The starting design is a 68-residue minibinder that lays its first and third helices against its target, a Uma2 family endonuclease from a Gammaproteobacteria bacterium.

Target sequence: MSAQTETWPKPHRLTVDDYYRMAEAGVLSPDDRTELIEGEIIDMPPIGSVHAEVVRLLTRHLSRAVGESGVVSAQLPVRLSLRSEPQPDIALLKPKPTGYRYAHPSANDVLLLIEVSDTTLRYDLGRKARLYANHAVEEYWVVDLAANRVWRHRKPSRTRYIERTEISRGELELPGQLGAVVVRELF

Starting binder sequence: MNRRYEKYYERLKERYGSDEELRYLLEDFEREEKEAKKNGFSDEVIYQLFIKLMLLILEVLRREKRRR

Co-folded model of the target and the binder:
């Protein structure tokens, strides 16, 4: 480690409050597709047509499958901690009497997170998977558009998911016996 | 300028570049950024200088709001 790096303060980790105050100050725009991950602002790439269609397909299929037994949230915030608030492509949430009107969902509200990966596969299988596992998100899927497959993650530990399974055929069962998604219909 | 924050800095400059107090924070940042690059600091360290600027600006704006 160089002497120059030791004389600088440790990286400042932004809070969710800091993040929303930056938006209020006009530094972040609603047109900026960003998320806050472990105190760092991460730019999300533009959404291509294939990515967007898979999000629409997942939204429709999951909503029909879960009905009132779950809430399907597309590209909206999930507040995992004071310093992490991703916007996953799909979140399947527990139902609540008031919905999420008064606070964004927390990790405990999440049944399943899905990221659809076009150009972000390494990030979604790497840093994002570790983030979700560290917050005990029970099940996480990465839809790999380049290879027409889904990576299913289960059994979170503090640092990673213990199970990672590649699935390119058949059905993916939703948690809680809420139904299934036919994998090939996503591609 | 560092691509990780360039657009955010340009927005700060557009909005606050003529502000009586905040303009000096922006000028100080530009000076510090230039010096850090000259001295071989990494892009990550320089990005942290930008984050520090942001937090200073947010603090000034919070104080001004409370004084109103």
């Amino acid at each position: 480690m160089s002497a120059q790096t030791e004389t600088w303060p440790k990286p400042h980790r932004l809070t969710v409050d800091d993040y929303y105050r930056m938006a209020e100050a006009g530094v972040l725009s609603p047109d900026d597709r960003t998320e806050l991950i472990e105190g760092e602002i991460i730019d999300m790439p533009p959404i291509g047509s294939v990515h967007a269609e898979v999000v629409r397909l997942l939204t429709r299929h999951l909503s029909r499958a879960v009905g009132e037994s779950g809430v399907v949230s597309a590209q909206l915030p999930v507040r995992l901690s004071l310093r992490s608030e991703p916007q996953p492509d799909i979140a399947l949430l527990k139902p609540k009497p008031t919905g999420y009107r008064y606070a964004h969902p927390s990790a405990n509200d999440v049944l399943l997170l899905i990221e659809v990966s076009d150009t972000t596969l390494r990030y979604d299988l790497g840093r994002k998977a570790r983030l979700y596992a560290n917050h005990a998100v029970e099940e996480y899927w990465v839809v790999d558009l380049a290879a027409n497959r889904v990576w299913r993650h289960r059994k979170p530990s503090r640092t990673r998911y213990i199970e990672r399974t590649e699935i390119s055929r058949g059905e993916l069962e939703l948690p809680g016996q809420l139904g299934a998604v036919v994998v090939r219909e996503l591609f | 300028m560092n691509r990780r924050y360039e657009k955010y800095y340009e927005r700060l400059k557009e909005r606050y570049g003529s502000d009586e107090e905040l303009r000096y924070l922006l000028e100080d940042f530009e000076r510090e950024e230039k010096e850090a690059k000259k001295n071989g600091f990494s892009d990550e360290v320089i990005y942290q200088l930008f984050i520090k600027l942001m937090l200073l600006i947010l603090e000034v704006l919070r104080r001004e709001k409370r004084r109103r």

All structures and binding outcomes here are computational predictions, and none has been measured. Residues belong to the binder unless identified as the target's.

Along helix 1, Y8 and L12 rest against target V27, while R11, R15 and Y16 hydrogen-bond to the nearby target backbone. K7, R11 and the loop residue R4 form salt bridges with an acidic patch made of target D32, E40 and D43. Helix 3 sets I51, M54, L55 and L58 against a surface that includes target H12, L14, D18 and M22. Each step mutates the parent sequence, meaning the best design so far.

The first step combines F41->Y and Y47->D, and the predicted hold on the target is neither tighter nor looser. Loop position 41 trades target W8 for target M1, and position 47 in helix 3 gives up a glancing contact with target I41. Neither original contact seems essential at this stage. The parent sequence stays as it is.

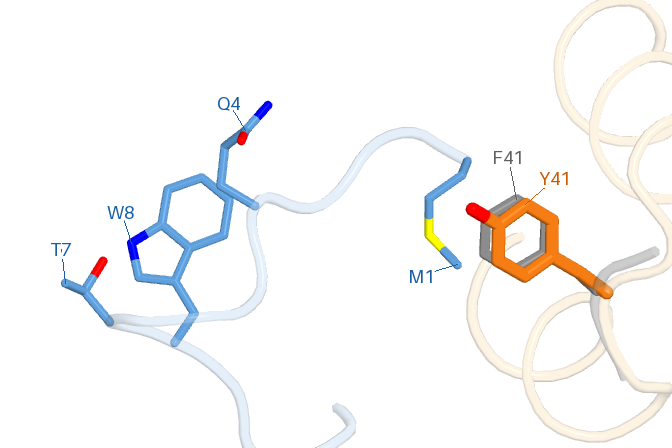
F41->Y near target M1 and W8, with the old side chain in gray, the new one in orange and target residues in blue. Here and below, any dashes link polar atoms that lie close in one sampled model; the text follows the consensus of the predictions, so the two can differ.

Together, K7->Y, F41->L and L61->I probably leave the binder less tightly bound, as modelled. Tyrosine 7 hydrogen-bonds to target D32 but cannot reproduce the lysine's salt bridges to target D32 and D43. The binder shifts, and R4 and R11 lose their salt bridges too. Since L41 still meets target W8, lost charge pairing is a likely cause. The mutations are dropped.

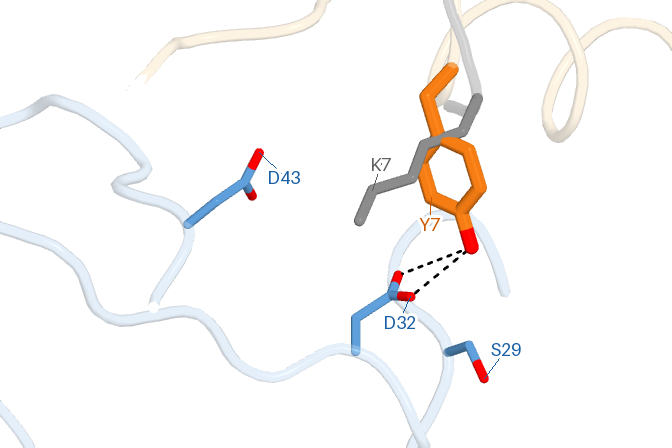
K7->Y beside target S29, D32 and D43.

The variant with Y8->G and Y47->N has a far lower predicted affinity than the parent sequence. It cannot be placed reliably on the target, so only the old contacts offer clues. Y8 covers target V27 and L28 and hydrogen-bonds to target D43. Glycine removes that side chain and tends to destabilize helices, which plausibly matters more than the change at the lightly engaged position 47.

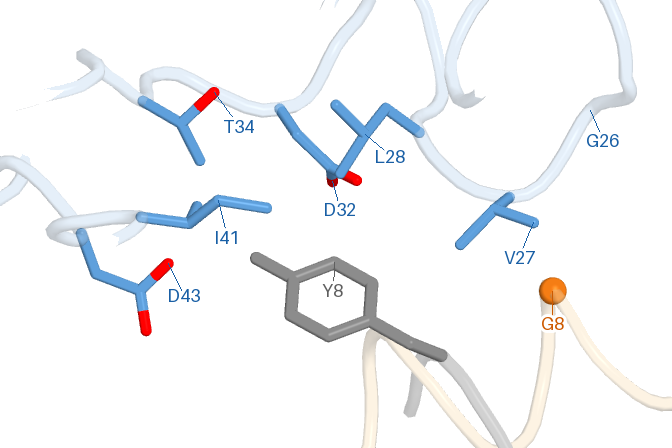
Y8->G among target V27, L28, I41 and D43.

Pairing F41->L with Q48->S is expected to leave the complex about as strong as before. Leucine keeps the contact with target W8. In helix 3, serine only grazes the stretch where glutamine rested on target P11 and bonded to the backbone of target H12. New contacts elsewhere, including E35 with target W8, may compensate. The parent sequence is retained.

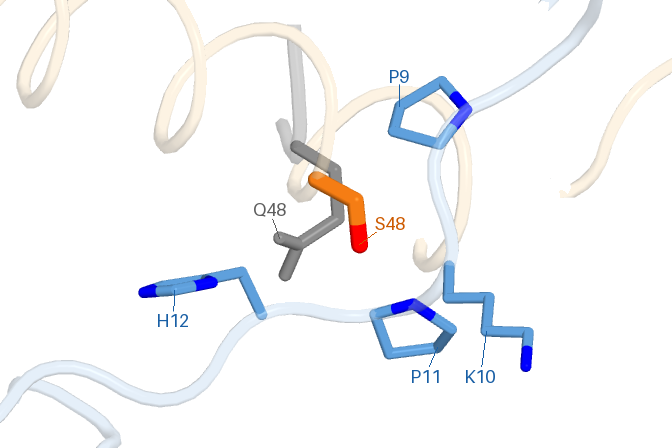
Q48->S alongside target P9, K10, P11 and H12.

Following K7->R and Q48->Y, computed affinity decreases, and no dependable binding arrangement emerges. Arginine preserves the positive charge facing target D32 and D43, so charge alone cannot explain the result. Its shape may fit less well, or tyrosine may be too bulky beside target P11 and H12.

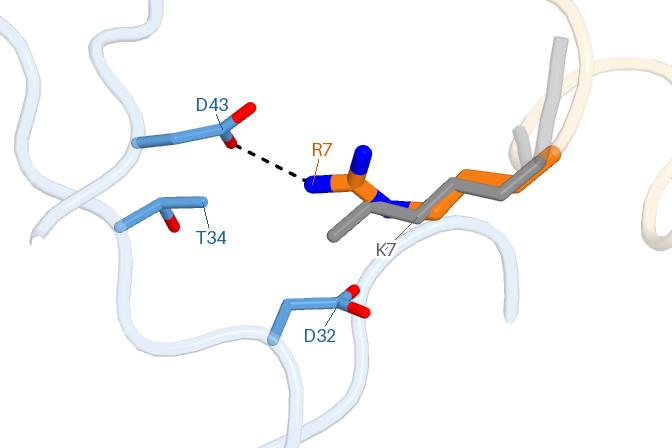
K7->R near target D32, T34 and D43.

With R11->K, L12->K and R15->Q present, the binder's hold is predicted to loosen greatly, and its position is uncertain. In the parent sequence, these arginines bond to the backbone of target V27 and A25, and L12 lies against target V27. Shorter side chains may miss those backbone atoms, while lysine 12 would bring a charge to a nonpolar contact.

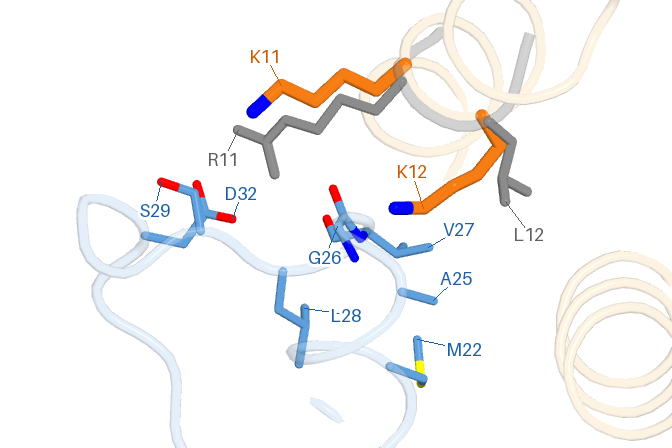
R11->K and L12->K, overlaid on the parent's pose, near target A25, V27 and D32.

The next step makes G40->S, I51->A and M54->E, and the modelled hold is much looser. The variant has no trustworthy placement. G40 has no lasting target contact in the parent sequence, whereas I51 meets target H12 and L14, and M54 meets target M22 and V27. Putting a carboxylate against that last, hydrophobic pair is probably costly, though its effect is not isolated.

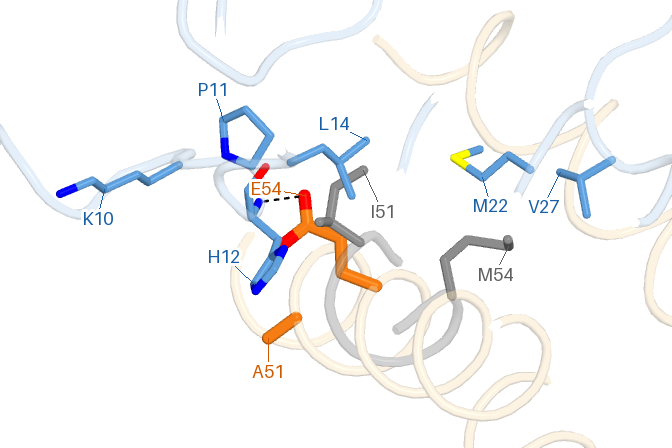
M54->E and I51->A with target H12, L14, M22 and V27.

By prediction, K7->D and F41->L leave the binder attached less tightly. L41 again keeps target W8, but aspartate 7 loses touch with the target, as would be expected of an acid facing target D32 and D43. R4 switches from target E40 to target D43, apparently without making up the loss.

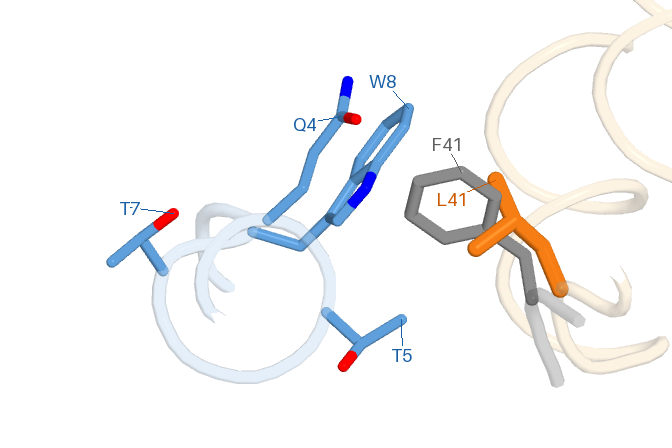
F41->L near target Q4, T5, T7 and W8.

For the variant with I51->A and L55->K, predicted affinity is far higher than the parent's. Leucine 55 lay against target H12 and the acidic target D18. Lysine forms a salt bridge with that aspartate and hydrogen-bonds to the backbone of target R13. Alanine 51 keeps target H12 and L14 and adds target R13, perhaps because a small side chain lets the helix settle closer.

Elsewhere, Q48 loses its backbone hydrogen bond, but Y47 now lies against target E40 and bonds to the backbone of target I41. Better charge matching and a closer fit may both contribute. Both mutations enter the parent sequence.

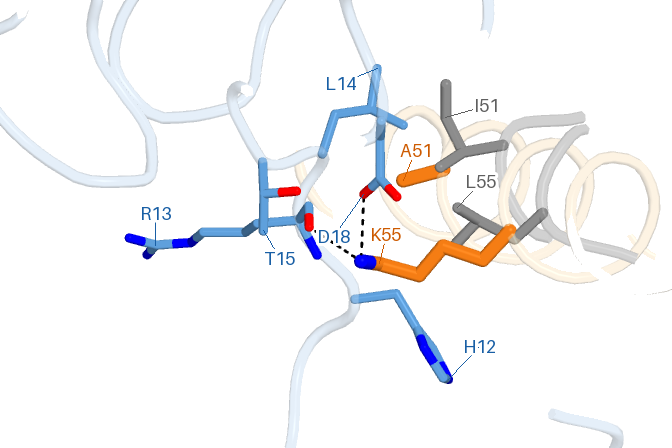
L55->K and I51->A with target H12, R13, L14 and D18.

Introducing Y47->M and L58->K is expected to weaken the complex severely, and the binding geometry is unresolved. Methionine lacks the ring and hydroxyl of Y47, which has just engaged target E40 and I41. L58 sits against target D18, R21 and M22, where a lysine might pair with the acid but would also face a positive charge and a nonpolar side chain. Either mutation could be responsible.

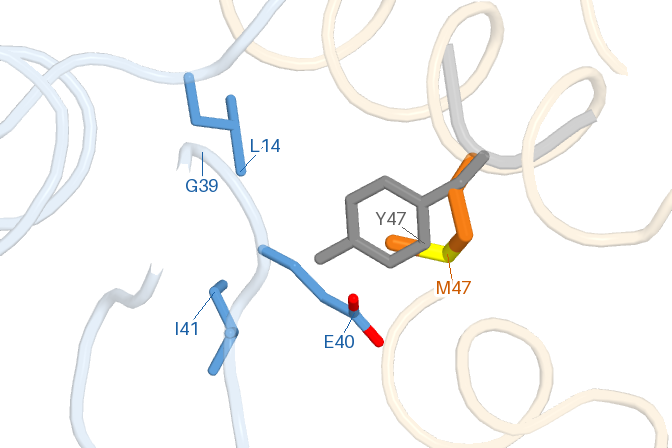
Y47->M, overlaid on the parent's pose, near target L14, E40 and I41.

Computed affinity increases following Q48->S and R62->E. Serine restores a hydrogen bond to the backbone of target H12. Farther along helix 3, glutamate removes a positive charge that sat close to target R21, though it makes only faint contact with that arginine here. Relief of repulsion is a reasonable explanation, and serine, part of a neutral pair earlier, may also suit the altered helix. Both mutations are carried forward.

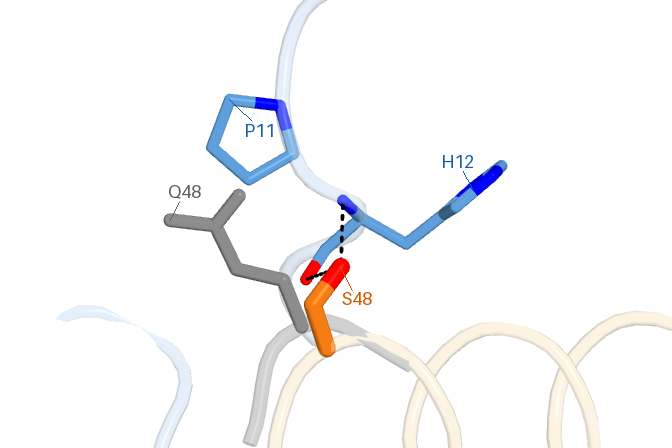
Q48->S beside target P11 and H12.

Once K7->L and L61->I are in place, the binder's hold is expected to loosen sharply. Position 61 just brushes target A25 with either side chain. Leucine 7, however, forfeits the salt bridges to target D32 and D43 and finds no replacement, which points to the missing lysine as the main cost.

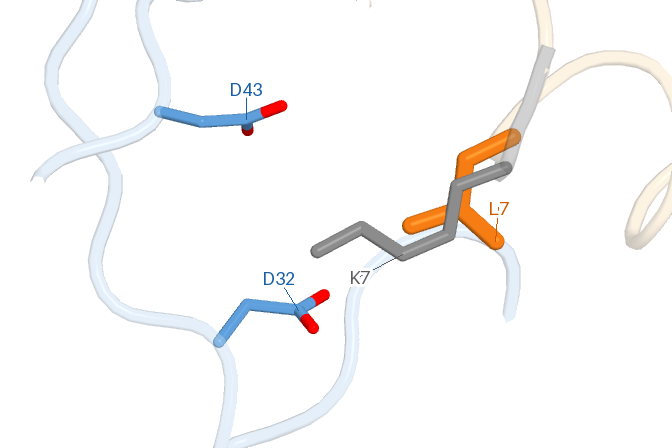
K7->L with target D32 and D43.

Another step brings K7->M and V45->I, and the predicted hold is far looser. Methionine is about as long as lysine but uncharged, and it only skims target D43. Position 45 makes no stable contact before or after. R4 also loses target E40, Y8 loses target V27, and Y16 loses its bond to target A25, suggesting that K7 helps seat the whole of helix 1.

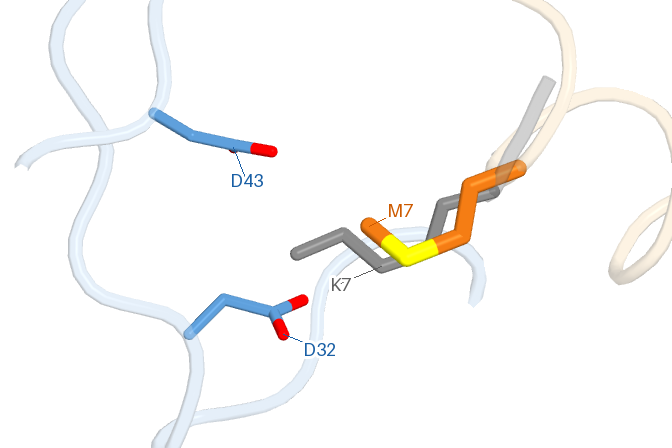
K7->M with target D32 and D43.

As modelled, R4->I, R11->L and L12->Q leave the binder much less tightly bound, with no reliable picture of the complex. Nonpolar residues replace the arginines that pair with target E40 and D32, and a polar one replaces the leucine on target V27. Each swap appears to run against the chemistry of the facing surface.

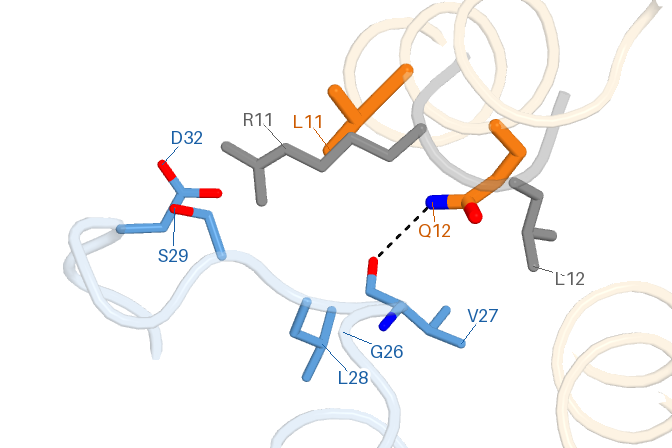
R11->L and L12->Q near target G26, V27, S29 and D32.

The variant carrying R4->K, L12->V and L61->I has a higher predicted affinity than the parent sequence. Lysine 4 keeps the salt bridge with target E40 and also nestles against it. Valine 12 preserves the nonpolar contact with target V27, while isoleucine 61 stays at the fringe of target A25. Y16 now rests on that alanine, and M54 regains target V27 while losing target L14. These conservative mutations may refine the fit, though none can be credited alone. All three join the parent sequence.

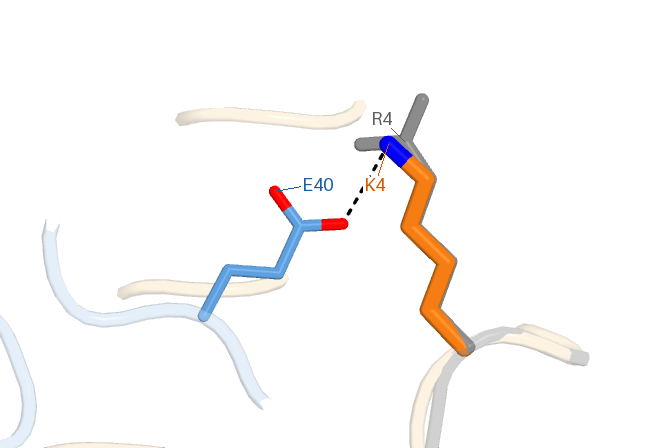
R4->K beside target E40.

The combination of K7->P, L49->Y and K55->E is expected to weaken the complex greatly. Proline loses the salt bridges to target D32 and D43 and may distort helix 1. Glutamate 55 touches target H12 but gives up the links to target R13 and D18, and the aspartate probably repels it. Position 49 has no persistent contact in either form.

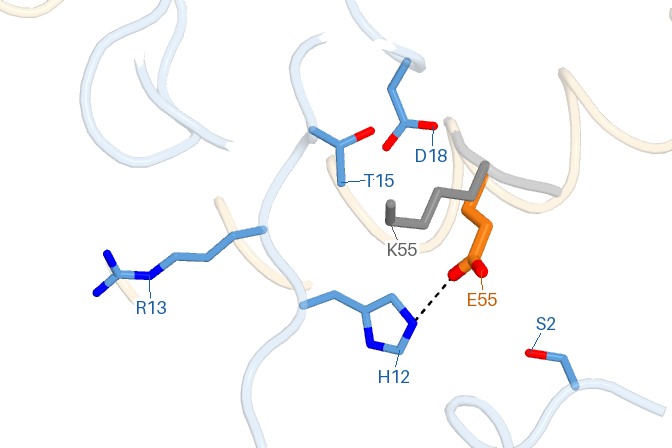
K55->E near target H12, R13, T15 and D18.

Following R11->G and Y47->N, computed affinity decreases steeply. Glycine loses both the salt bridge with target D32 and the bond to the backbone of target V27. Asparagine hardly reaches target E40, whereas tyrosine engaged target L14, E40 and I41. Both binding helices thus seem to lose an anchor.

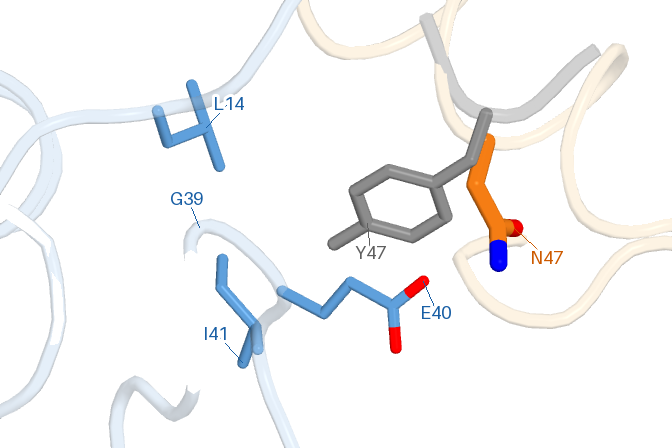
Y47->N among target L14, G39, E40 and I41.

With Y8->F, S48->K and F50->I present, the hold is predicted to loosen drastically, and the binder's placement is unclear. Phenylalanine lacks the hydroxyl for bonding to target D43, and lysine may crowd the place serine occupies by target P11 and H12. F50 has only marginal contact with target L14 and M22, but could support the binder's own fold. These possibilities cannot be separated, and the mutations are dropped.

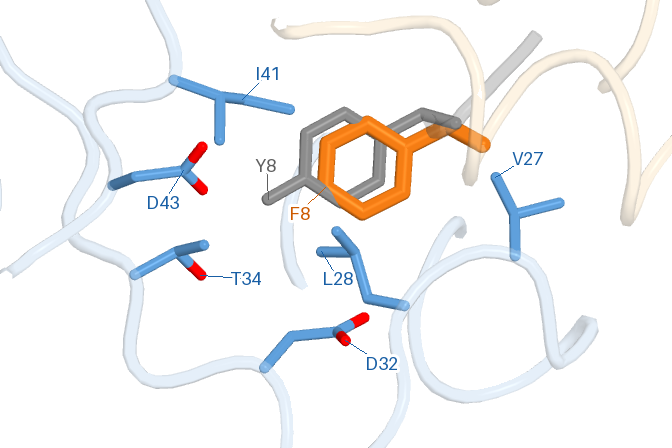
Y8->F among target V27, L28, I41 and D43.

The best design overall carries R4->K, L12->V, Q48->S, I51->A, L55->K, L61->I and R62->E. It is predicted to bind far better than the starting design, and its interface is modelled with confidence.

Final binder sequence: MNRKYEKYYERVKERYGSDEELRYLLEDFEREEKEAKKNGFSDEVIYSLFAKLMKLILEVIEREKRRR

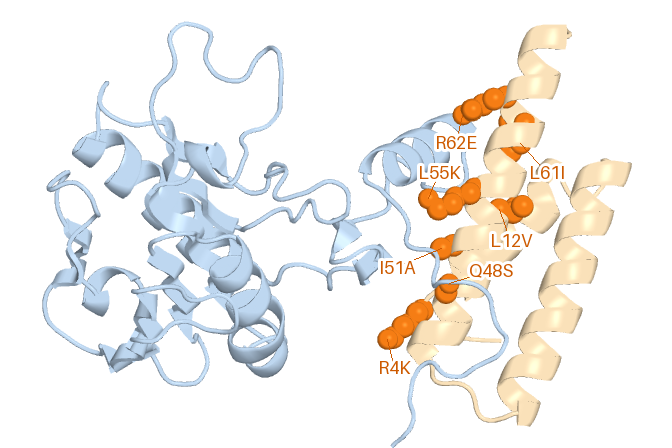
The final complex, with the target in pale blue, the binder in pale orange and side chains that differ from the start as orange spheres.

In and just before helix 1, the predictions favor positive charges facing the target's acidic patch: K4 for target E40, K7 for target D32 and D43, and R11 for target D32. Every variant that replaces K7 fares worse, even with arginine, although each also carries other mutations. Target V27 appears to want nonpolar cover from the ring of Y8 and an aliphatic residue at position 12. Hydrogen bonds surround that contact, from Y8 to target D43 and from R11, R15 and Y16 to the target backbone.

On helix 3, the predictions favor tyrosine at 47 and small residues at 48 and 51, next to the target's stretch from P11 to L14. They also favor hydrophobic M54 and L58 over target M22, lysine at 55 for target D18, and glutamate at 62, which forms a salt bridge with target R21 in the final model. The changes to avoid, judging from mutations made in combination, are acids facing the target's acids, charges at the nonpolar positions 12, 54 and 58, bulky replacements at 48, and glycine or proline in place of helix 1's contact residues.